Our target was the host cell division inhibitor Icd-like protein of Enterobacteriaceae, possibly just one domain of it. The site was a largely hydrophobic patch of strands beside a mostly polar loop.

The target sequence: MATTPTTLRSEFTFHFLAVRRSDLNDRPHRESINAPDEATARRMLARDFVLVFAACIPAKGGKHE

The starting antibody Fv: VH: EVQLVQSGAEVKKPGESLRISCKGSGYTFTDHTIEWVRQMPGKGLEWMGDIDAYDSSTTYSPSFQGHVTISADKSISTAYLQWSSLKASDTAMYYCARDDPEYFIPVAYWGQGTLVTVSS VL: DIVMTQTPLSLPVTPGEPASISCKSSQSLKYPGFKNAALTWYLQKPGQSPQLLIYWEKFRDSGVPDRFSGSGSGTDFTLKISRVEAEDVGVYYCQNHYTTPYTFGQGTKLEIK

Predicted complex (target, then binder):
Amino acid sequence: MATTPTTLRSEFTFHFLAVRRSDLNDRPHRESINAPDEATARRMLARDFVLVFAACIPAKGGKHE
Amino acid sequence: EVQLVQSGAEVKKPGESLRISCKGSGYTFTDHTIEWVRQMPGKGLEWMGDIDAYDSSTTYSPSFQGHVTISADKSISTAYLQWSSLKASDTAMYYCARDDPEYFIPVAYWGQGTLVTVSS
Amino acid sequence: DIVMTQTPLSLPVTPGEPASISCKSSQSLKYPGFKNAALTWYLQKPGQSPQLLIYWEKFRDSGVPDRFSGSGSGTDFTLKISRVEAEDVGVYYCQNHYTTPYTFGQGTKLEIK
Repeated sequence: MATTPTTLRSEFTFHFLAVRRSDLNDRPHRESINAPDEATARRMLARDFVLVFAACIPAKGGKHE
Repeated sequence: EVQLVQSGAEVKKPGESLRISCKGSGYTFTDHTIEWVRQMPGKGLEWMGDIDAYDSSTTYSPSFQGHVTISADKSISTAYLQWSSLKASDTAMYYCARDDPEYFIPVAYWGQGTLVTVSS
Repeated sequence: DIVMTQTPLSLPVTPGEPASISCKSSQSLKYPGFKNAALTWYLQKPGQSPQLLIYWEKFRDSGVPDRFSGSGSGTDFTLKISRVEAEDVGVYYCQNHYTTPYTFGQGTKLEIK
């Protein structure tokens, strides 16, 4: 199965303000994920978390500025 | 250990310029925001604005927009607060603070303060 | 801008007794789906910088004694000290962390009487 071009695109690190859906007393905290866009990042996390903010920085292997 | 060390006290006259500094250490400077807070003598705390140390983007309180400039030099892990022309009403203690992005706490760790006195 | 109103502004207490400080916001500080509001409490001891006590309405910062507790309802917030000690004197501030400008309350000066 060939990988899709999305695995080869520049990705970003998305930071969300989050609380875990399964724990009503969860402390609001940062959840972070690498994805090509915000919509993908939200889809990957939405099952487990309520998400409020998005912040984005370029994700580079070994090159965090 | 996270530290924010501010420049020393200043005594200035109205109309003079001033830049005070806030040097961060013990963490990755560019991963955080730096906030500035004013405390006039005998008064409460006032949020002035912040700067994202990664891209230098700033947010100002409307009360301070156009009256001060917030900047940073990430090569020396330092944020600045600057006036082009001081007024006597600028006499105050000025604090810098760093965020805690893990818990989205904008004002989490405080510097020691810089006392600025502006008098004729 | 969100207005933060603290009461009382001055709070004399007897050591060993409880203290309660109120903070009210002009609008809700709760994000949709969140149980706790973006409301933070600080203590400024005499001659010192402010220090973080409580964040997200009720969570104590590291090293803060458990005699400090926070509660609230999105617009009405309370900081309680179950037994006041001499080291608790100073000025307490609430701050809106919901949106900029991150406005403070006026402060509540806690004193030993």

Every structure here, and every verdict on binding, came from computation rather than measurement. I number residues sequentially along each chain and label the antibody's as heavy-chain or light-chain. Each variant was made from the best design so far, the parent sequence.

We began with heavy-chain P101G and Y103L plus light-chain W56M. The proline had grazed target R30, the tyrosine had lain against R27 and H29, and the tryptophan against L17 and P28. Here the mutations sharply lowered predicted binding. No reliable pose emerged, perhaps because aromatic packing was lost, though no single mutation could be blamed.

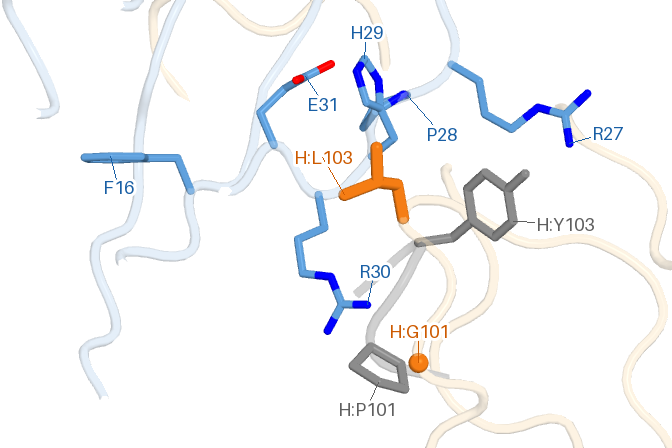
Heavy-chain Y103L and P101G are overlaid on the parent's pose near target R27, H29 and R30, with old side chains gray, new ones orange and target residues blue. Throughout, dashed lines are the polar contacts of just the one model drawn; the description keeps to bonds found in a majority of the models.

Light-chain K35N replaced a lysine that rested on target L24. For this variant, the interface was predicted to bind better. The asparagine kept that contact and added a hydrogen bond to target N25, the likely source of the gain. This became the parent sequence.

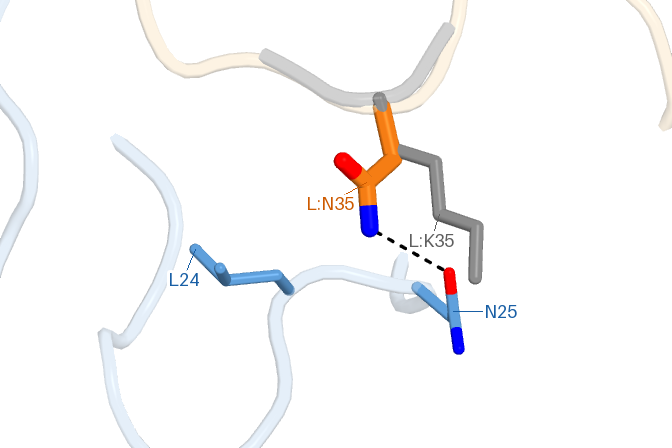
Light-chain K35N is shown beside target L24 and N25.

Next came heavy-chain D55S and P101Y with light-chain E57M. Only the proline had reached the target, brushing R30. In the models, the trio appeared to boost binding, and all three were carried forward. The tyrosine packed against target R30 and made a backbone hydrogen bond to it, plausibly outweighing the salt bridge that heavy-chain E102 lost there, although its effect was not isolated.

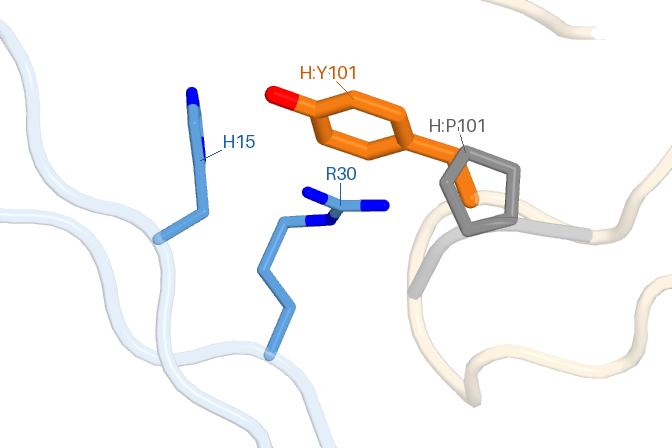
Heavy-chain P101Y is shown with target H15 and R30.

Light-chain G33F and F59E changed a glycine that skimmed target L24 and V50 and a phenylalanine lying on D26 and R27. The pair greatly weakened predicted binding. The new ring reached target V50, but the glutamate touched only R27, and light-chain N36 lost its hydrogen bonds to the loop backbone. Trading a ring for an acid near target D26 may have been costly.

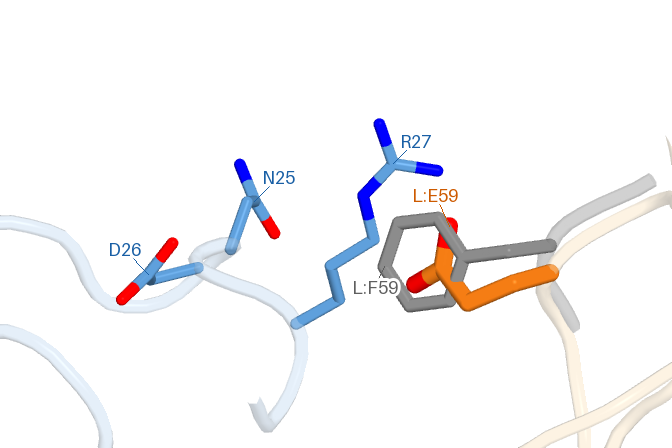
Light-chain F59E appears beside target N25, D26 and R27.

Light-chain N36Q lengthened a side chain that hydrogen-bonded to the backbone of target N25 and D26. This variant was expected to bind about as strongly, and was not kept. Glutamine held on to N25 and exchanged the D26 bond for packing on P28, apparently an even trade.

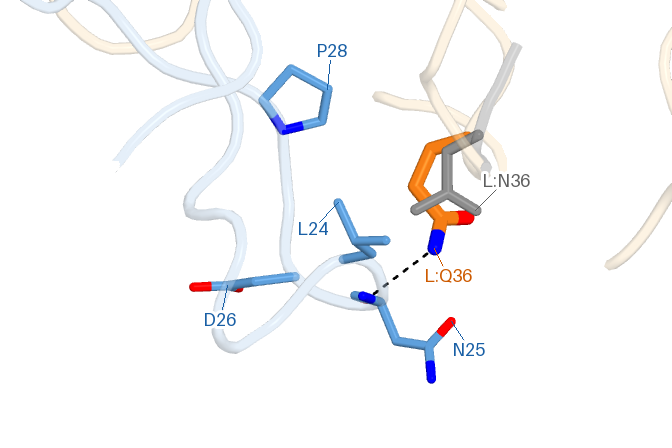
Light-chain N36Q is drawn with target N25, D26 and P28.

Light-chain P32K, N36L and Y55L came together. The proline had grazed target V50 and V52, the asparagine had held the loop backbone, and the tyrosine had packed against and hydrogen-bonded to R27. These mutations left predicted binding about as it was, and the parent sequence stayed. The lysine skimmed V50, while the leucines respectively rested on N25 and brushed R27. The contacts did not explain why losing those hydrogen bonds cost so little.

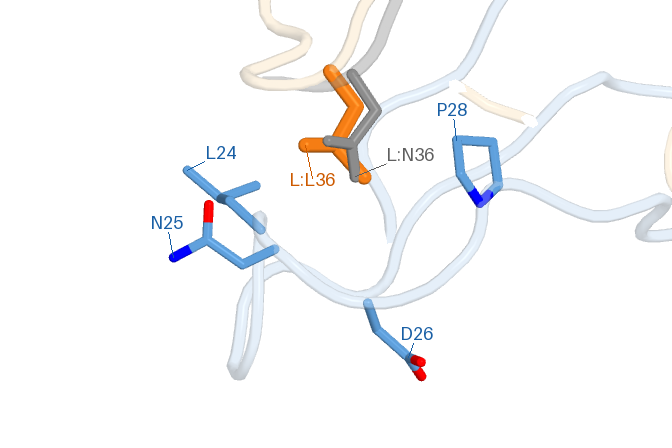
Light-chain N36L appears with target L24, N25, D26 and P28.

Heavy-chain Y54R and Y103G were combined with light-chain F59R. The first tyrosine had brushed target I57 and P58, the second had covered R27 and H29, and the phenylalanine D26 and R27. Here predicted binding fell steeply, and the complex could not be modelled with confidence. Stripping rings from around target R27 while adding positive charge was a possible cause.

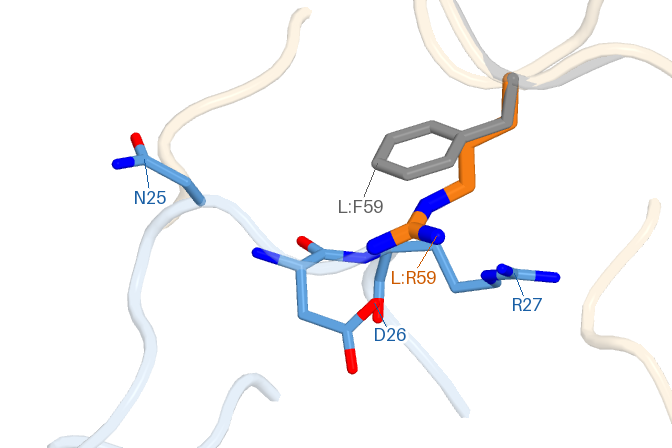
Light-chain F59R is overlaid on the parent's pose beside target N25, D26 and R27.

Heavy-chain Y101K and light-chain F34W replaced the tyrosine on target R30 and a phenylalanine nestled among L17, A18, V19, P28, V50 and V52. For this variant, the modelled interface bound far worse. Tryptophan touched the same residues, but lysine hardly reached R30, and light-chain N36 lost its bond to target N25. Charge repulsion at R30 or the larger ring's bulk could have been responsible.

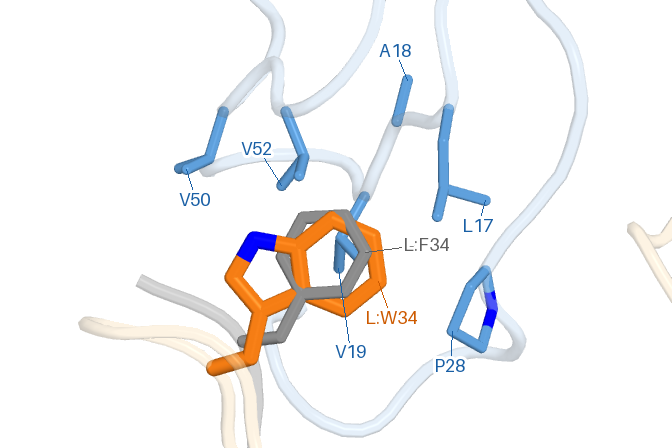
Light-chain F34W is shown among target L17, V19, P28, V50 and V52.

Light-chain F34R and Y55T altered that same phenylalanine and the tyrosine on target R27. In the models, they appeared to compromise binding severely. Threonine still hydrogen-bonded to R27, but the arginine turned toward the backbone of target R20 and D23, the antibody shifted, and light-chain N35 lost its contacts. The hydrophobic patch probably suited a charged side chain poorly.

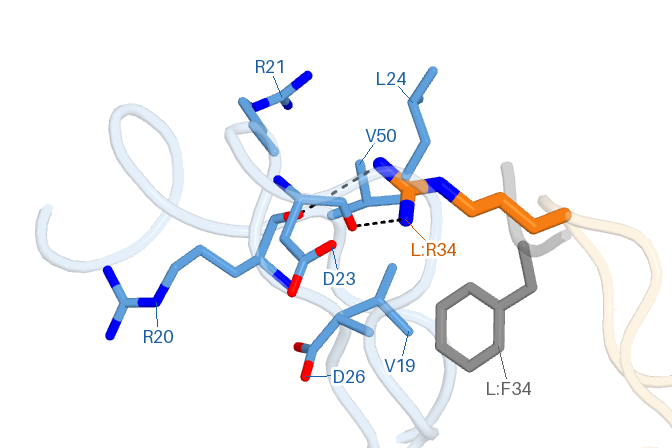
Light-chain F34R appears with target V19, R20, D23 and L24.

Light-chain Y55F removed just the hydroxyl from the tyrosine on target R27. It left predicted binding essentially unchanged and was not adopted. The ring still lay against R27 without the hydrogen bond, suggesting that the bond contributed little.

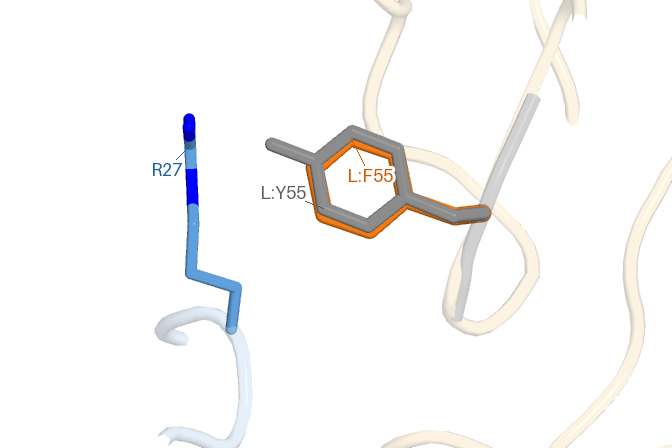
Light-chain Y55F is drawn beside target R27.

Heavy-chain Y103I and F104S accompanied light-chain Y31W. Those rings had contacted, in order, target R27 and H29; F16, L17, H29 and R30; and L17 and V52. The variant was expected to bind far less strongly. It yielded no dependable pose, possibly because the heavy-chain rings had anchored their loop on the target's strands.

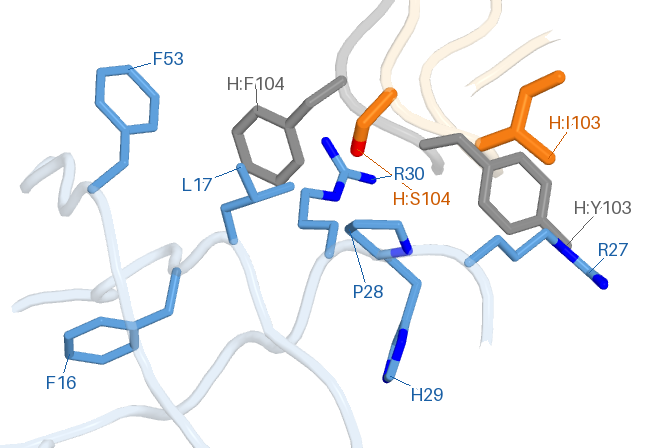
Heavy-chain F104S and Y103I are shown with target F16, L17, R27, H29 and R30.

Heavy-chain D31N joined light-chain F34L and Y55D. The aspartate had formed a salt bridge with target K60, the phenylalanine had filled the hydrophobic patch, and the tyrosine had held R27. Computed binding stayed about level, so the parent sequence remained. The asparagine only grazed target H64, but leucine retained L17, V19, P28 and V52, and the new aspartate formed a salt bridge with R27. Gains and losses may have cancelled.

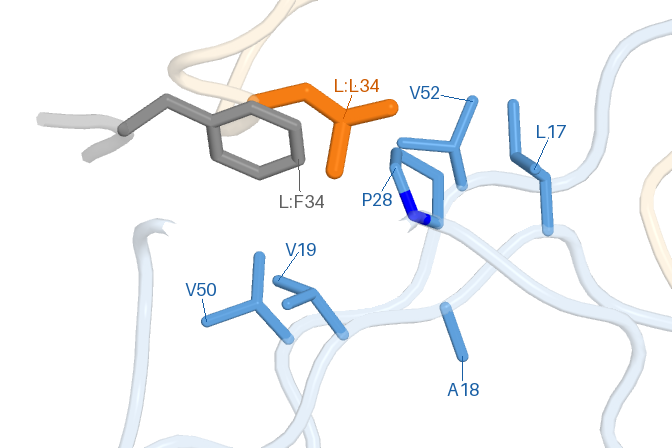
Light-chain F34L appears among target L17, V19, P28 and V52.

Light-chain Y31H and H97A replaced a tyrosine on target L17 and V52 and a histidine without lasting target contact. Here the pair raised predicted binding, and both entered the parent sequence. The new histidine touched the same residues as the tyrosine, and the alanine made no stable contact, so the contacts left this gain unexplained.

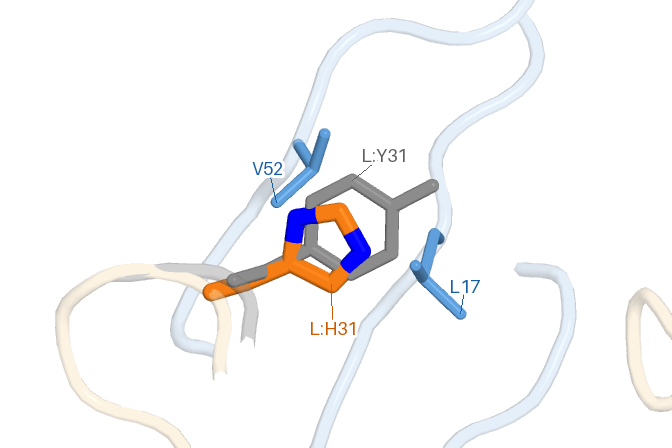
Light-chain Y31H is shown beside target L17 and V52.

Heavy-chain F104G came with light-chain F34I and N35D. The first phenylalanine had contacted target F16, L17, H29, R30 and A54, the second the hydrophobic patch, and the asparagine L24 and N25. This interface was predicted to bind far worse. The pose moved, glycine scarcely reached L17 and R30, isoleucine kept only V19, V50 and V52, and aspartate disengaged. Losing so much packing around L17 probably contributed.

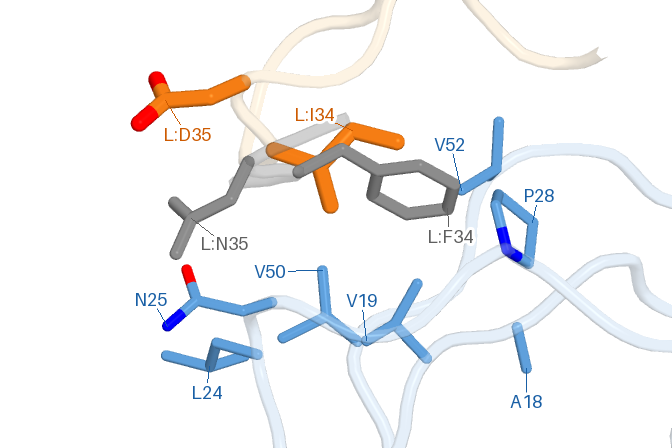
Light-chain F34I and N35D are drawn with target V19, L24, N25, V50 and V52.

Light-chain F34W and F59L changed the rings on the hydrophobic patch and on target D26 and R27. In the models, binding appeared to suffer badly, and no trustworthy pose was found. Crowding by tryptophan or poorer coverage of the loop might have explained it, but neither mutation was tested alone.

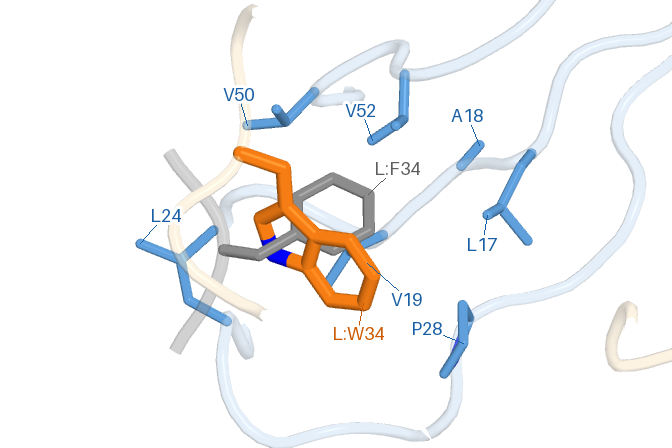
Light-chain F34W appears with target L17, V19, L24, P28, V50 and V52.

Heavy-chain Y101L with light-chain W56Y and F59N replaced the rings on target R30, on L17 and P28, and on D26 and R27. Together they greatly weakened predicted binding. With no credible pose to inspect, I could only infer that the smaller side chains covered too little of the site.

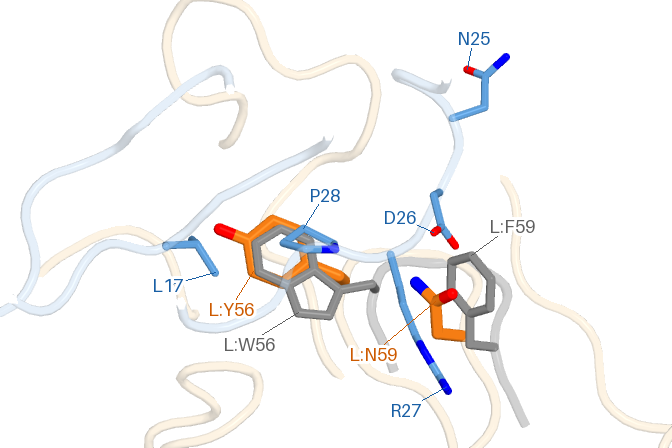
Light-chain W56Y and F59N are shown with target L17, D26, R27 and P28.

The best design overall carried heavy-chain D55S and P101Y with light-chain Y31H, K35N, E57M and H97A. It was predicted to bind far better than the start, through a confidently modelled interface.

Its sequence: VH: EVQLVQSGAEVKKPGESLRISCKGSGYTFTDHTIEWVRQMPGKGLEWMGDIDAYSSSTTYSPSFQGHVTISADKSISTAYLQWSSLKASDTAMYYCARDDYEYFIPVAYWGQGTLVTVSS VL: DIVMTQTPLSLPVTPGEPASISCKSSQSLKHPGFNNAALTWYLQKPGQSPQLLIYWMKFRDSGVPDRFSGSGSGTDFTLKISRVEAEDVGVYYCQNAYTTPYTFGQGTKLEIK

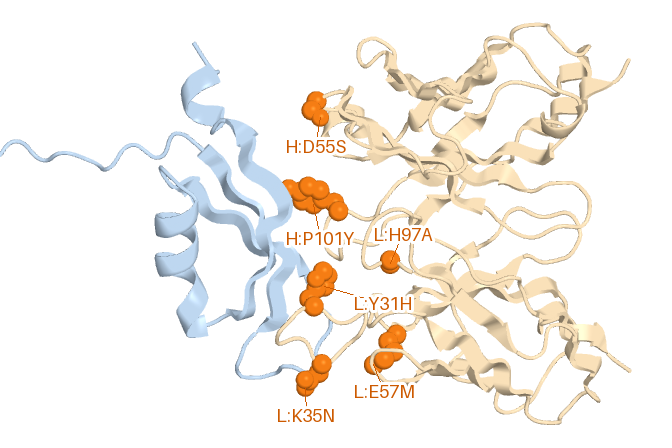
The whole final complex shows the target in pale blue, the binder in pale orange and the side chains changed from the start as orange spheres.

So what did this target want? The predictions favored hydrophobic side chains around target L17: phenylalanine at heavy-chain 104 and light-chain 34, and tryptophan at light-chain 56, with histidine alongside at light-chain 31. They also favored rings along target D26 to R30, supplied by heavy-chain Y101 and Y103 and light-chain F59. All those preferences came from combined mutations. The cleanest lesson was asparagine at light-chain 35, a small amide able to hydrogen-bond to target N25.

Light-chain 36 and 55 were more forgiving, and leucine was tolerated at light-chain 34 in one combination. What the predictions advised against were combinations that put tryptophan, arginine or isoleucine there, or that replaced the rings at heavy-chain 101, 103 and 104 or light-chain 56 and 59.